The nanobody studied here covers a largely acidic surface of small ribosomal subunit protein bS6 from Bacillota. On one side lie a loop and a helix, and on the other lie strands that mix carboxylates with hydrophobic and basic side chains. All structures and outcomes below come from computational predictions judged at the interface, and none is measured.

Target sequence: MKIEYETMFILNPEQDQEADEGILNSLKSLIEKLEGEVGEVEDWGVRRLAYEINKIKEGHYFLLKFKSGPRVIPELEHFFRVNDGVLRYLVTREKG

Starting nanobody: EVQLVESGGGLVQAGGSLRLSCVASGIDINSYRNAWYRQPPGNERDWVATIYDGKAYYADSVKGRFTVSRDNAKNTLYLQMNSLEPEDTATYYCWDAKNKIWGQGTLVTVSS

Computed backbone of the complex, before any changes:
């Protein structure tokens, strides 16, 4: 049985198209490799951060909904932590 | 010369409609992500809508009322704004993410 999750993540708005798409594609591949189902990736545009991160005052916000087992979550969080293009992330379980 | 030029702003009564246009020169507006932002008087610029790969996404405050689209042949991005409210009053800017270019803005004023 797969659980419904969503992840909000914020990318460096100064990086180029290839960096953005590289992260998005790697994220989808990670979820699919662990037998998850990738839903829609929503692009919420560039917005101001509540407080700056490494002198960056804005971030490019995305939301991804996916269904998976819980083993995807540690891998997803590791991916976000090691990718310099990711400024912040949050992974949550959708309420049933 | 590379630029984005918005047009179609103006004064409109609450409940009315406007269609904004953003014509690109010197770049291909249809190659990546395009977006509309707005800056209400005395406030920071807020995201309104994004279009990419045949899909469109909207801020909660405009969902169901605004529609973003683009015309590849005319190198133009559009924002159809319906059921306008006074809180929609702002300068509207188009944005091209690939080239990181803003337009100059077009003012929309919605009166009660």
């Amino acid at each position: 049985m797969k659980i419904e999750y969503e992840t909000m993540f914020i990318l460096n708005p100064e990086q180029d198209q290839e960096a953005d798409e590289g992260i998005l594609n790697s994220l989808k591949s990670l979820i699919e490799k662990l037998e998850g189902e990738v839903g829609e990736v929503e692009d919420w545009g560039v917005r101001r951060l509540a407080y700056e991160i490494n002198k960056i005052k804005e971030g490019h916000y995305f939301l991804l909904k996916f269904k998976s087992g819980p083993r995807v979550i540690p891998e997803l969080e590791h991916f976000f932590r090691v990718n310099d293009g990711v400024l912040r992330y949050l992974v949550t379980r959708e309420k049933g | 010369e590379v630029q984005l030029v918005e047009s179609g702003g103006g004064l409109v009564q609450a409940g009315g409609s406007l269609r904004l246009s953003c014509v690109a020169s010197g770049i291909d507006i249809n190659s990546y992500r395009n977006a509309w932002y707005r800056q209400p008087p005395g406030n920071e610029r807020d995201w309104v809508a994004t279009i990419y790969d045949g899909k469109a996404y909207y801020a909660d405050s405009v969902k169901g009322r605004f529609t973003v689209s683009r015309d590849n042949a005319k190198n133009t991005l559009y924002l159809q704004m319906n059921s306008l409210e006074p809180e929609d009053t702002a300068t509207y800017y188009c944005w091209d993410a690939k080239n990181k270019i803003w337009g100059q803005g077009t003012l929309v004023t919605v009166s009660s």

Residues are numbered sequentially along each chain, without an antibody numbering scheme. At the start, the binder's CDR1 loop meets the target's helix at Gln17 and Glu21, while CDR2 lies along target residues Glu40 to Asp43. The framework covers the target's Trp44 to Arg48, and CDR3 reaches the backbone of its Pro13 and Gln15. Each candidate is made from the running best and compared with it, and every substitution is in the binder.

## Candidate 1: position 32

What is the binding verdict on Tyr32 to Ser, in CDR1? Favorable: stronger binding is predicted. The tyrosine packs against the target's Gln17 and Glu21 and hydrogen-bonds to Glu21, whereas serine only grazes Gln17. However, the backbone of binder residues Ser31 and Arg33 now hydrogen-bonds to Gln17, and the binder's Tyr52 settles against Glu21. Removing the ring probably lets its neighbors sit closer to the helix. This candidate becomes the running best.

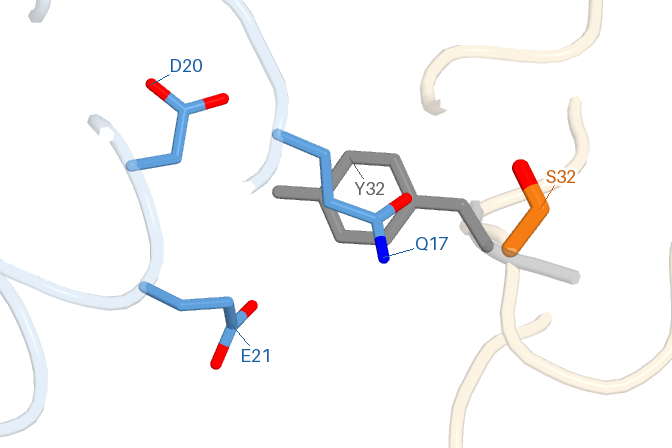
Tyr32 to Ser beside the target's Gln17, Asp20 and Glu21, with the old side chain in gray, the new one in orange and target residues in blue. Only one of the repeated predictions is pictured each time, with dashes for its possible hydrogen bonds; the description keeps to bonds found in a majority of the models.

## Candidate 2: position 50

Is the Thr50 to Arg variant predicted to bind worse? Yes, far worse. This CDR2 threonine rests against the target's Asp43, and with arginine no reliable bound arrangement emerges. A positive charge might seem to suit an aspartate, but there may be no room for so long a side chain. Thr50 stays.

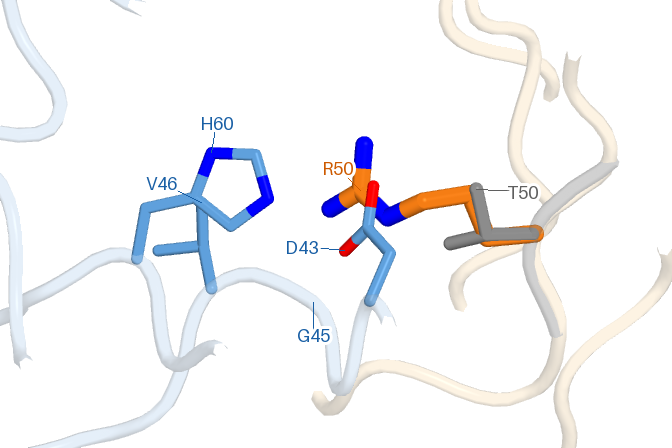
Thr50 to Arg, overlaid on the earlier design's pose, near the target's Asp43, Gly45, Val46 and His60.

## Candidate 3: positions 57 and 97

What is the expected effect of Tyr57 to Trp together with Ala97 to Gln? The pair is expected to enhance binding. In CDR2, tryptophan keeps the packing on the target's Glu42 and Asp43 but gives up tyrosine's contacts with Glu40 and the Val41 backbone. In CDR3, alanine only brushes the target's Gln17, while glutamine lies against it and hydrogen-bonds to Asp20. The binder's Arg33 also gains packing on Asp43. Neither substitution can be credited alone, and both enter the running best.

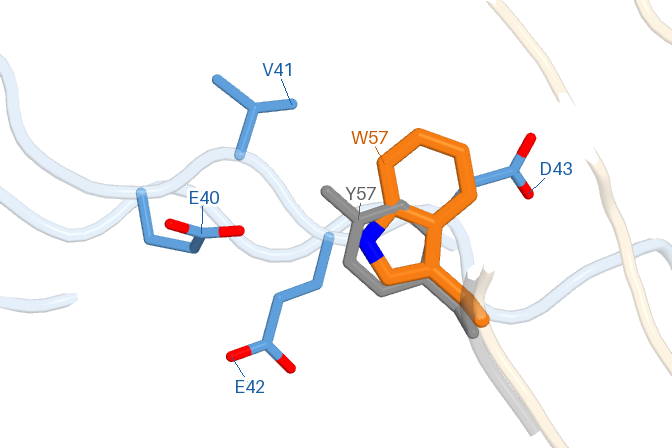
Tyr57 to Trp beside the target's Glu40, Val41, Glu42 and Asp43.

## Candidate 4: position 31

How does Ser31 to Gly fare? Predicted binding shows no real change. This CDR1 residue hydrogen-bonds to the target's Gln17 through its backbone, which glycine does equally well, so the serine side chain seems to add little. The running best keeps Ser31.

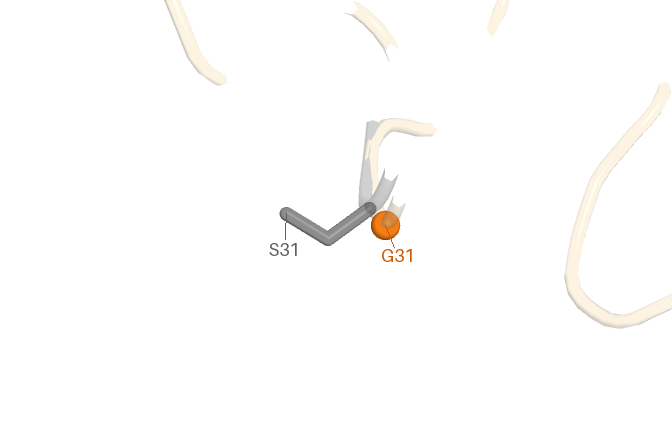
Ser31 to Gly, with no target residue near enough to be drawn.

## Candidate 5: position 57

Is the Trp57 to Thr variant modelled to bind worse? Yes, worse. Threonine still touches the target's Glu42, but it trades packing on Asp43 for a hydrogen bond to that residue's backbone. The binder's Trp47 also loses its packing on Asp43. The new bond apparently cannot replace the coverage of a broad ring, and Trp57 stays.

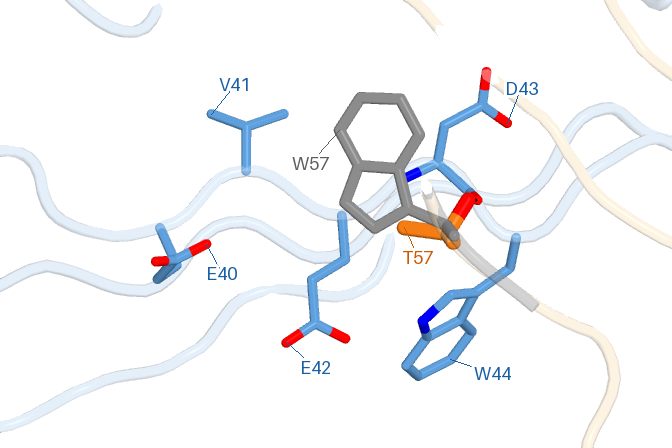
Trp57 to Thr along the target strand from Glu40 to Trp44.

## Candidate 6: position 52

What should we expect from Tyr52 to Asn? It is expected to diminish binding. The CDR2 tyrosine packs on the target's Glu21, while asparagine makes only glancing contact with Gln17 and Glu21. It is probably too small to cover this part of the helix. Tyr52 is retained.

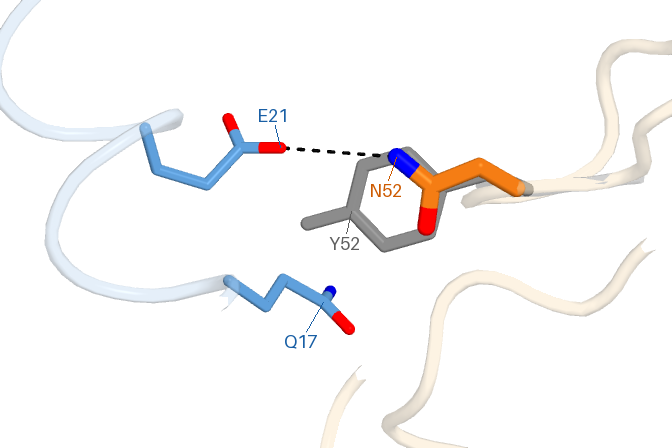
Tyr52 to Asn near the target's Gln17 and Glu21.

## Candidate 7: position 100

What is the verdict on Lys100 to Thr, in CDR3? Favorable: the prediction is stronger binding. Lysine here hydrogen-bonds to the backbone of the target's Glu14 and packs on Asp16, whereas threonine has no lasting contact. Elsewhere, the binder's Gln97 takes up packing on Asp16, and its Lys55 forms a salt bridge with the target's Glu40. The benefit therefore seems indirect, perhaps from a small shift in how the nanobody sits. This candidate becomes the running best.

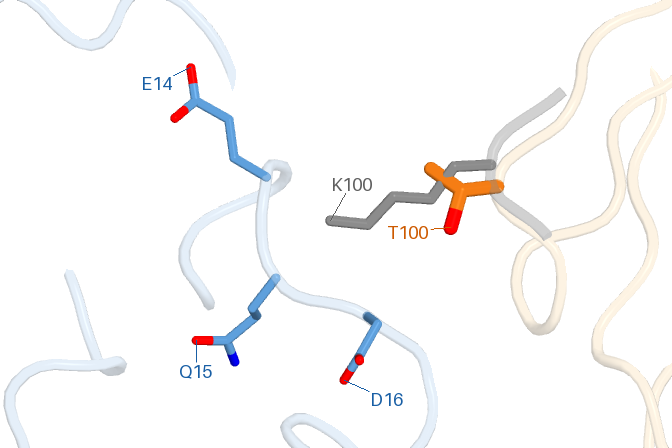
Lys100 to Thr beside the target's Glu14, Gln15 and Asp16.

## Candidate 8: position 98

Is the Lys98 to Arg variant expected to bind worse? No, about equally. Both residues hydrogen-bond to the target's Gln17 through the CDR3 backbone. Arginine adds packing on Gln17 and a salt bridge with Glu18, but a bridge at the edge of the site may be worth little in competition with water. Lys98 stays.

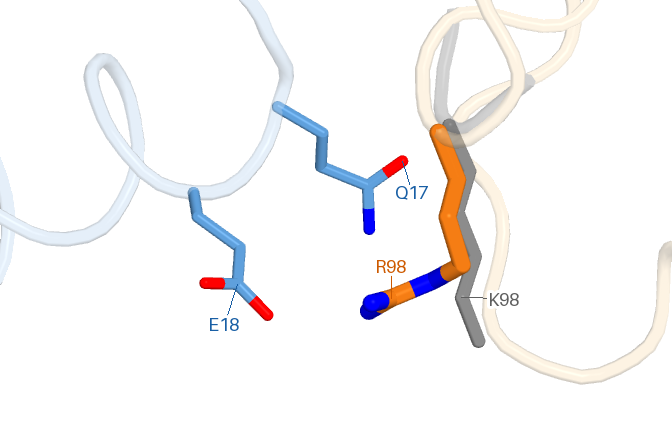
Lys98 to Arg next to the target's Gln17 and Glu18.

## Candidate 9: position 97

What effect should Gln97 to Arg have? It is expected to weaken binding. Glutamine packs on the target's Asp16 and Gln17 and hydrogen-bonds to Asp20. Arginine keeps the Gln17 contact, forms a salt bridge with Asp20 and bonds to the backbone of Pro13 and Gln15, though it loses the Asp16 packing. These contacts do not readily explain the decline. Gln97 remains.

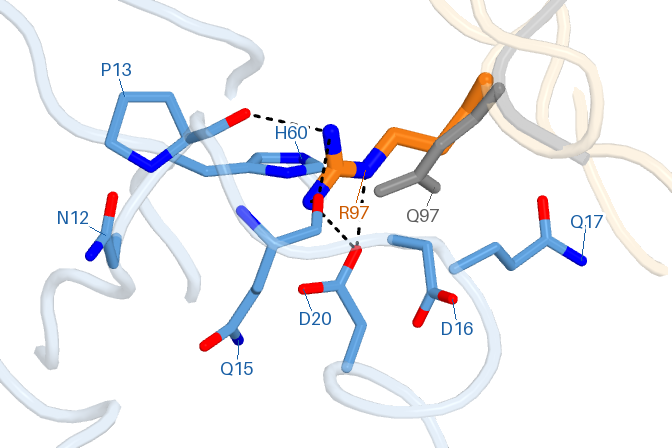
Gln97 to Arg among target residues including Pro13, Gln15, Asp16, Gln17 and Asp20.

## Candidate 10: position 30

What is the verdict on Asn30 to Ser? Indifferent: no real change in binding is predicted. Neither residue at this CDR1 position stays in touch with the target, so exchanging one small polar side chain for another probably leaves the interface undisturbed. Asn30 is kept.

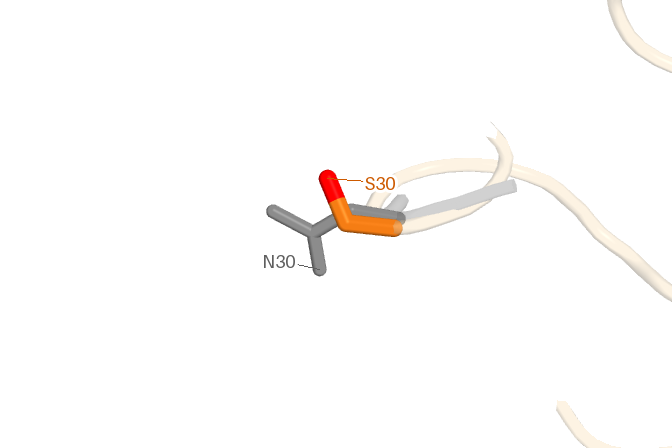
Asn30 to Ser, with no target residue within drawing range.

## Candidate 11: position 57

With Thr100 now in place, is the Trp57 to Thr variant predicted to bind worse? Yes, far worse. As before, threonine touches the target's Glu42 and bonds to the Asp43 backbone, without tryptophan's packing on Asp43. The repeat supports a need for a broad side chain, although the contacts do not show why the penalty is larger now. Trp57 stays.

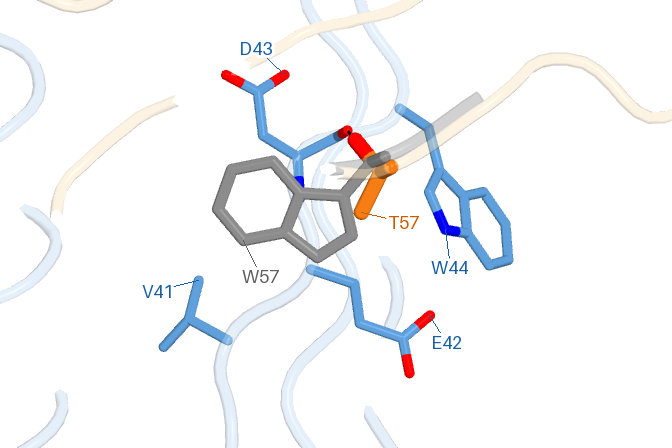
Trp57 to Thr beside the target's Val41, Glu42, Asp43 and Trp44.

## Candidate 12: positions 33 and 57

What is the expected effect of Arg33 to Phe combined with Trp57 to Thr? The pair is expected to diminish binding sharply, and no dependable pose is found. In the running best, Arg33 of CDR1 forms salt bridges with the target's Glu21 and Asp43 and packs on Asp43 and Phe62. Phenylalanine cannot supply the charge. Since Thr57 is already costly alone, the share due to Phe33 is unclear. Neither substitution is kept.

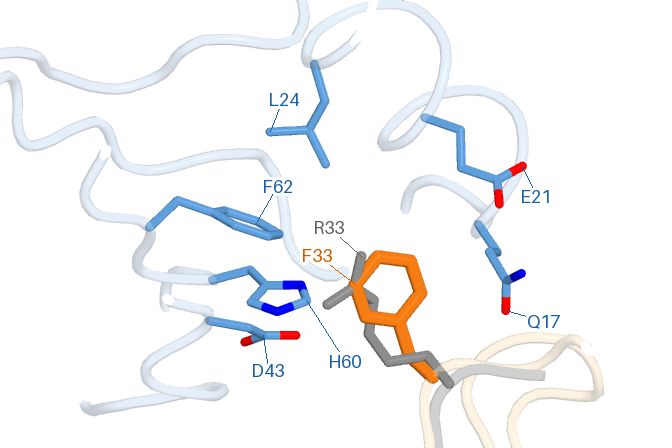
Arg33 to Phe among the target's Gln17, Glu21, Leu24, Asp43, His60 and Phe62.

## Candidate 13: position 33

How does Arg33 to Gly fare? Unfavorably: much weaker binding is predicted, and the nanobody cannot be placed with confidence. Glycine removes both the charge that links the target's helix (Glu21) to its strand (Asp43) and the side chain that lies on Phe62. This single substitution suggests that Arg33 anchors the interface, and the arginine stays.

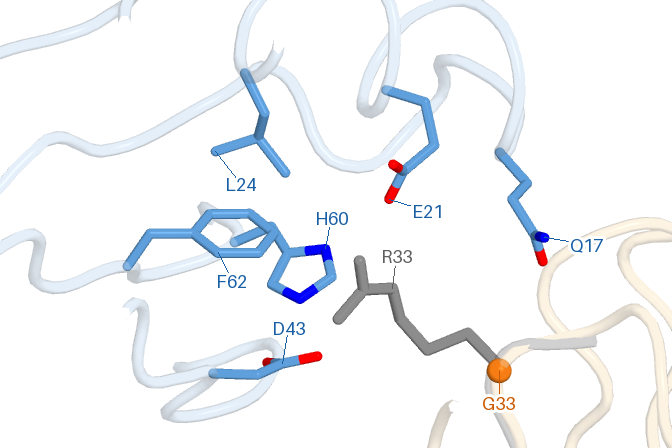
Arg33 to Gly, overlaid on the earlier design's pose, near target residues including Glu21, Asp43 and Phe62.

## Candidate 14: position 50

Is the Thr50 to Lys variant computed to bind worse? Yes, far worse. Threonine's fit against the target's Asp43 gives way to a complex with no trustworthy pose, as it does with arginine. Long, positive side chains may crowd this spot or repel the binder's Arg33, which already pairs with Asp43. Thr50 remains.

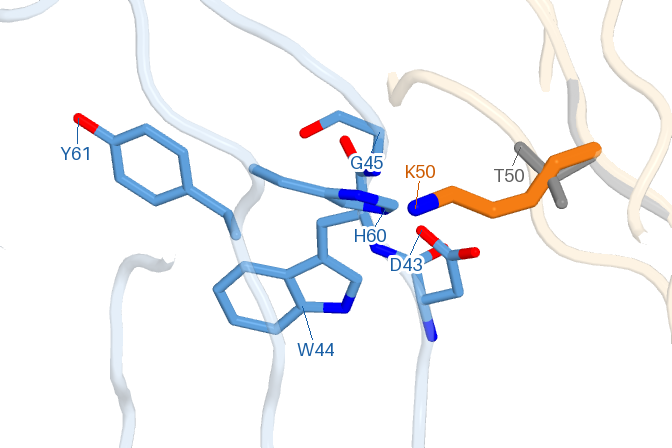
Thr50 to Lys, overlaid on the earlier design's pose, near the target's Asp43, Trp44, Gly45, His60 and Tyr61.

## Candidate 15: position 57

What should we expect from Trp57 to Met? A large drop in binding is expected. Methionine keeps contact with the target's Glu42 but no longer packs on Asp43. Tyrosine and tryptophan both span these residues, so a flat aromatic face seems to matter more than hydrophobic character alone. Trp57 is retained.

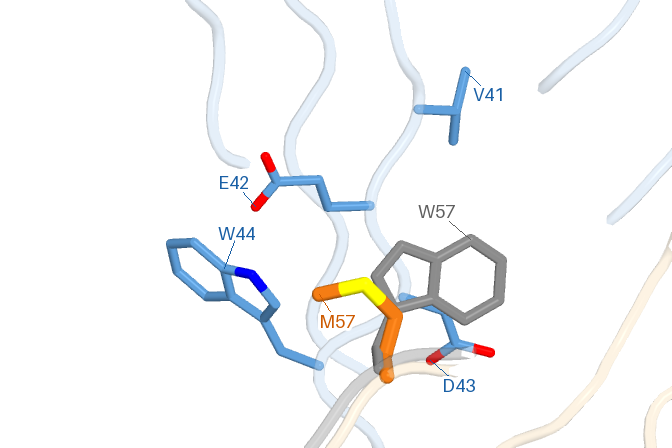
Trp57 to Met beside the target's Val41, Glu42, Asp43 and Trp44.

## Candidate 16: position 52

What is the verdict on Tyr52 to Arg? Unfavorable: predicted binding is much weaker. Tyrosine by now both packs on the target's Glu21 and hydrogen-bonds to it, while arginine only skims Leu24, Val41 and Asp43. The binder's Arg33 turns toward the target's His60, losing its Glu21 salt bridge and Phe62 packing, and the bridge from binder Lys55 to target Glu40 also breaks. Like asparagine, arginine seems unable to stand in for the ring on Glu21. Tyr52 stays.

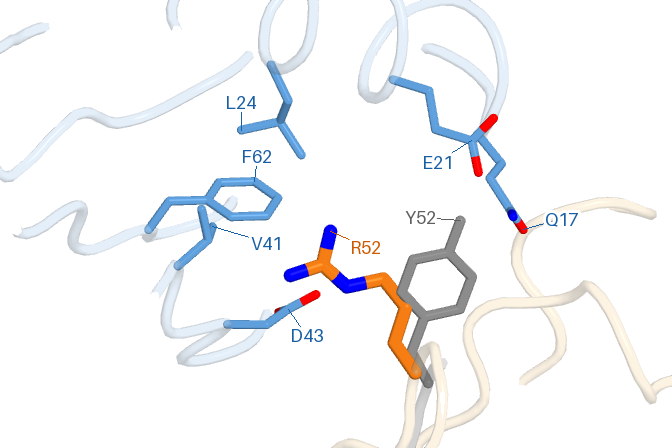
Tyr52 to Arg among the target's Gln17, Glu21, Leu24, Val41, Asp43 and Phe62.

## Candidate 17: position 32

Is the Ser32 to Tyr variant, which restores the starting residue, predicted to bind worse? Yes, far worse. Tyr32 packs on the target's Gln17, which serine only grazes, and the binder's Tyr52 gains contact there too. But the binder's Lys98 loses its backbone bond to Gln17, and its Arg33 loses packing on Asp43. Bulk at this position again appears to displace more useful contacts. Ser32 is kept.

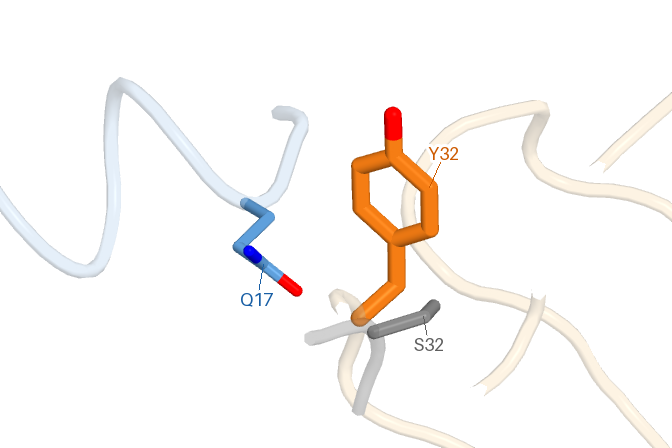
Ser32 to Tyr beside the target's Gln17.

## Candidate 18: positions 31 and 98

What is the expected effect of Ser31 to Glu together with Lys98 to Phe? The pair is expected to reduce binding greatly, and no convincing pose results. Both original residues hydrogen-bond to the target's Gln17 through their backbones. Glutamate brings negative charge toward an acidic surface, and phenylalanine swaps a positive charge for a bulky ring. Either or both could be responsible, and neither is kept.

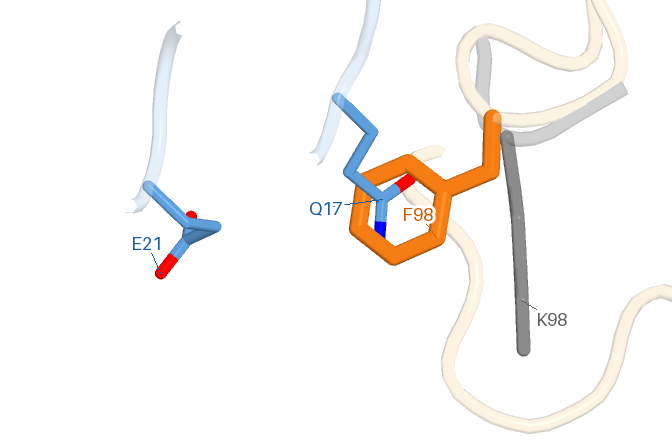
Lys98 to Phe, overlaid on the earlier design's pose, near the target's Gln17 and Glu21.

## What this target wants

The best design overall is candidate 7, which carries Tyr32 to Ser, Tyr57 to Trp, Ala97 to Gln and Lys100 to Thr. It is predicted to bind far better than the starting nanobody, with moderate confidence in the modelled interface.

Final sequence: EVQLVESGGGLVQAGGSLRLSCVASGIDINSSRNAWYRQPPGNERDWVATIYDGKAWYADSVKGRFTVSRDNAKNTLYLQMNSLEPEDTATYYCWDQKNTIWGQGTLVTVSS

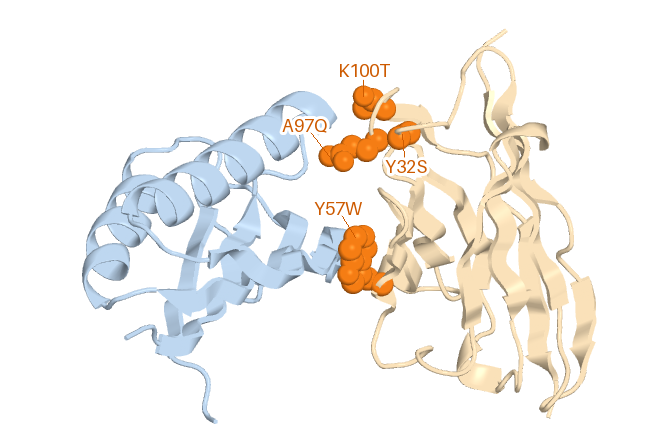
The whole final complex, with the target in pale blue, the binder in pale orange and the side chains that differ from the start as orange spheres.

The predictions favor an arginine at binder position 33, linking the target's Glu21 and Asp43 while resting on Phe62. Around it they favor a compact threonine at 50 against Asp43, a tyrosine at 52 on Glu21, and a broad aromatic ring at 57 across Glu42 and Asp43. The binder's Lys55 pairs with the target's Glu40, and framework residues Tyr37, Glu44 and Trp47 cover the target strand from Asp43 to Arg48, though none of these is varied here.

The target's Gln17 is held by the binder's backbone at 31, 33 and 98, and a small serine at 32 appears to leave room for this. Glutamine is preferred to arginine at 97, beside the target's Asp16 and Asp20, and threonine to lysine at 100. Modest changes at 30, 31 and 98 make little difference.

The predictions argue against a bulky ring at 32, removing the arginine at 33, losing the rings at 52 or 57, and combining Glu31 with Phe98. They also caution against adding positive charge simply because the surface is acidic: new basic residues at 50, 52 and 97 all lower predicted binding.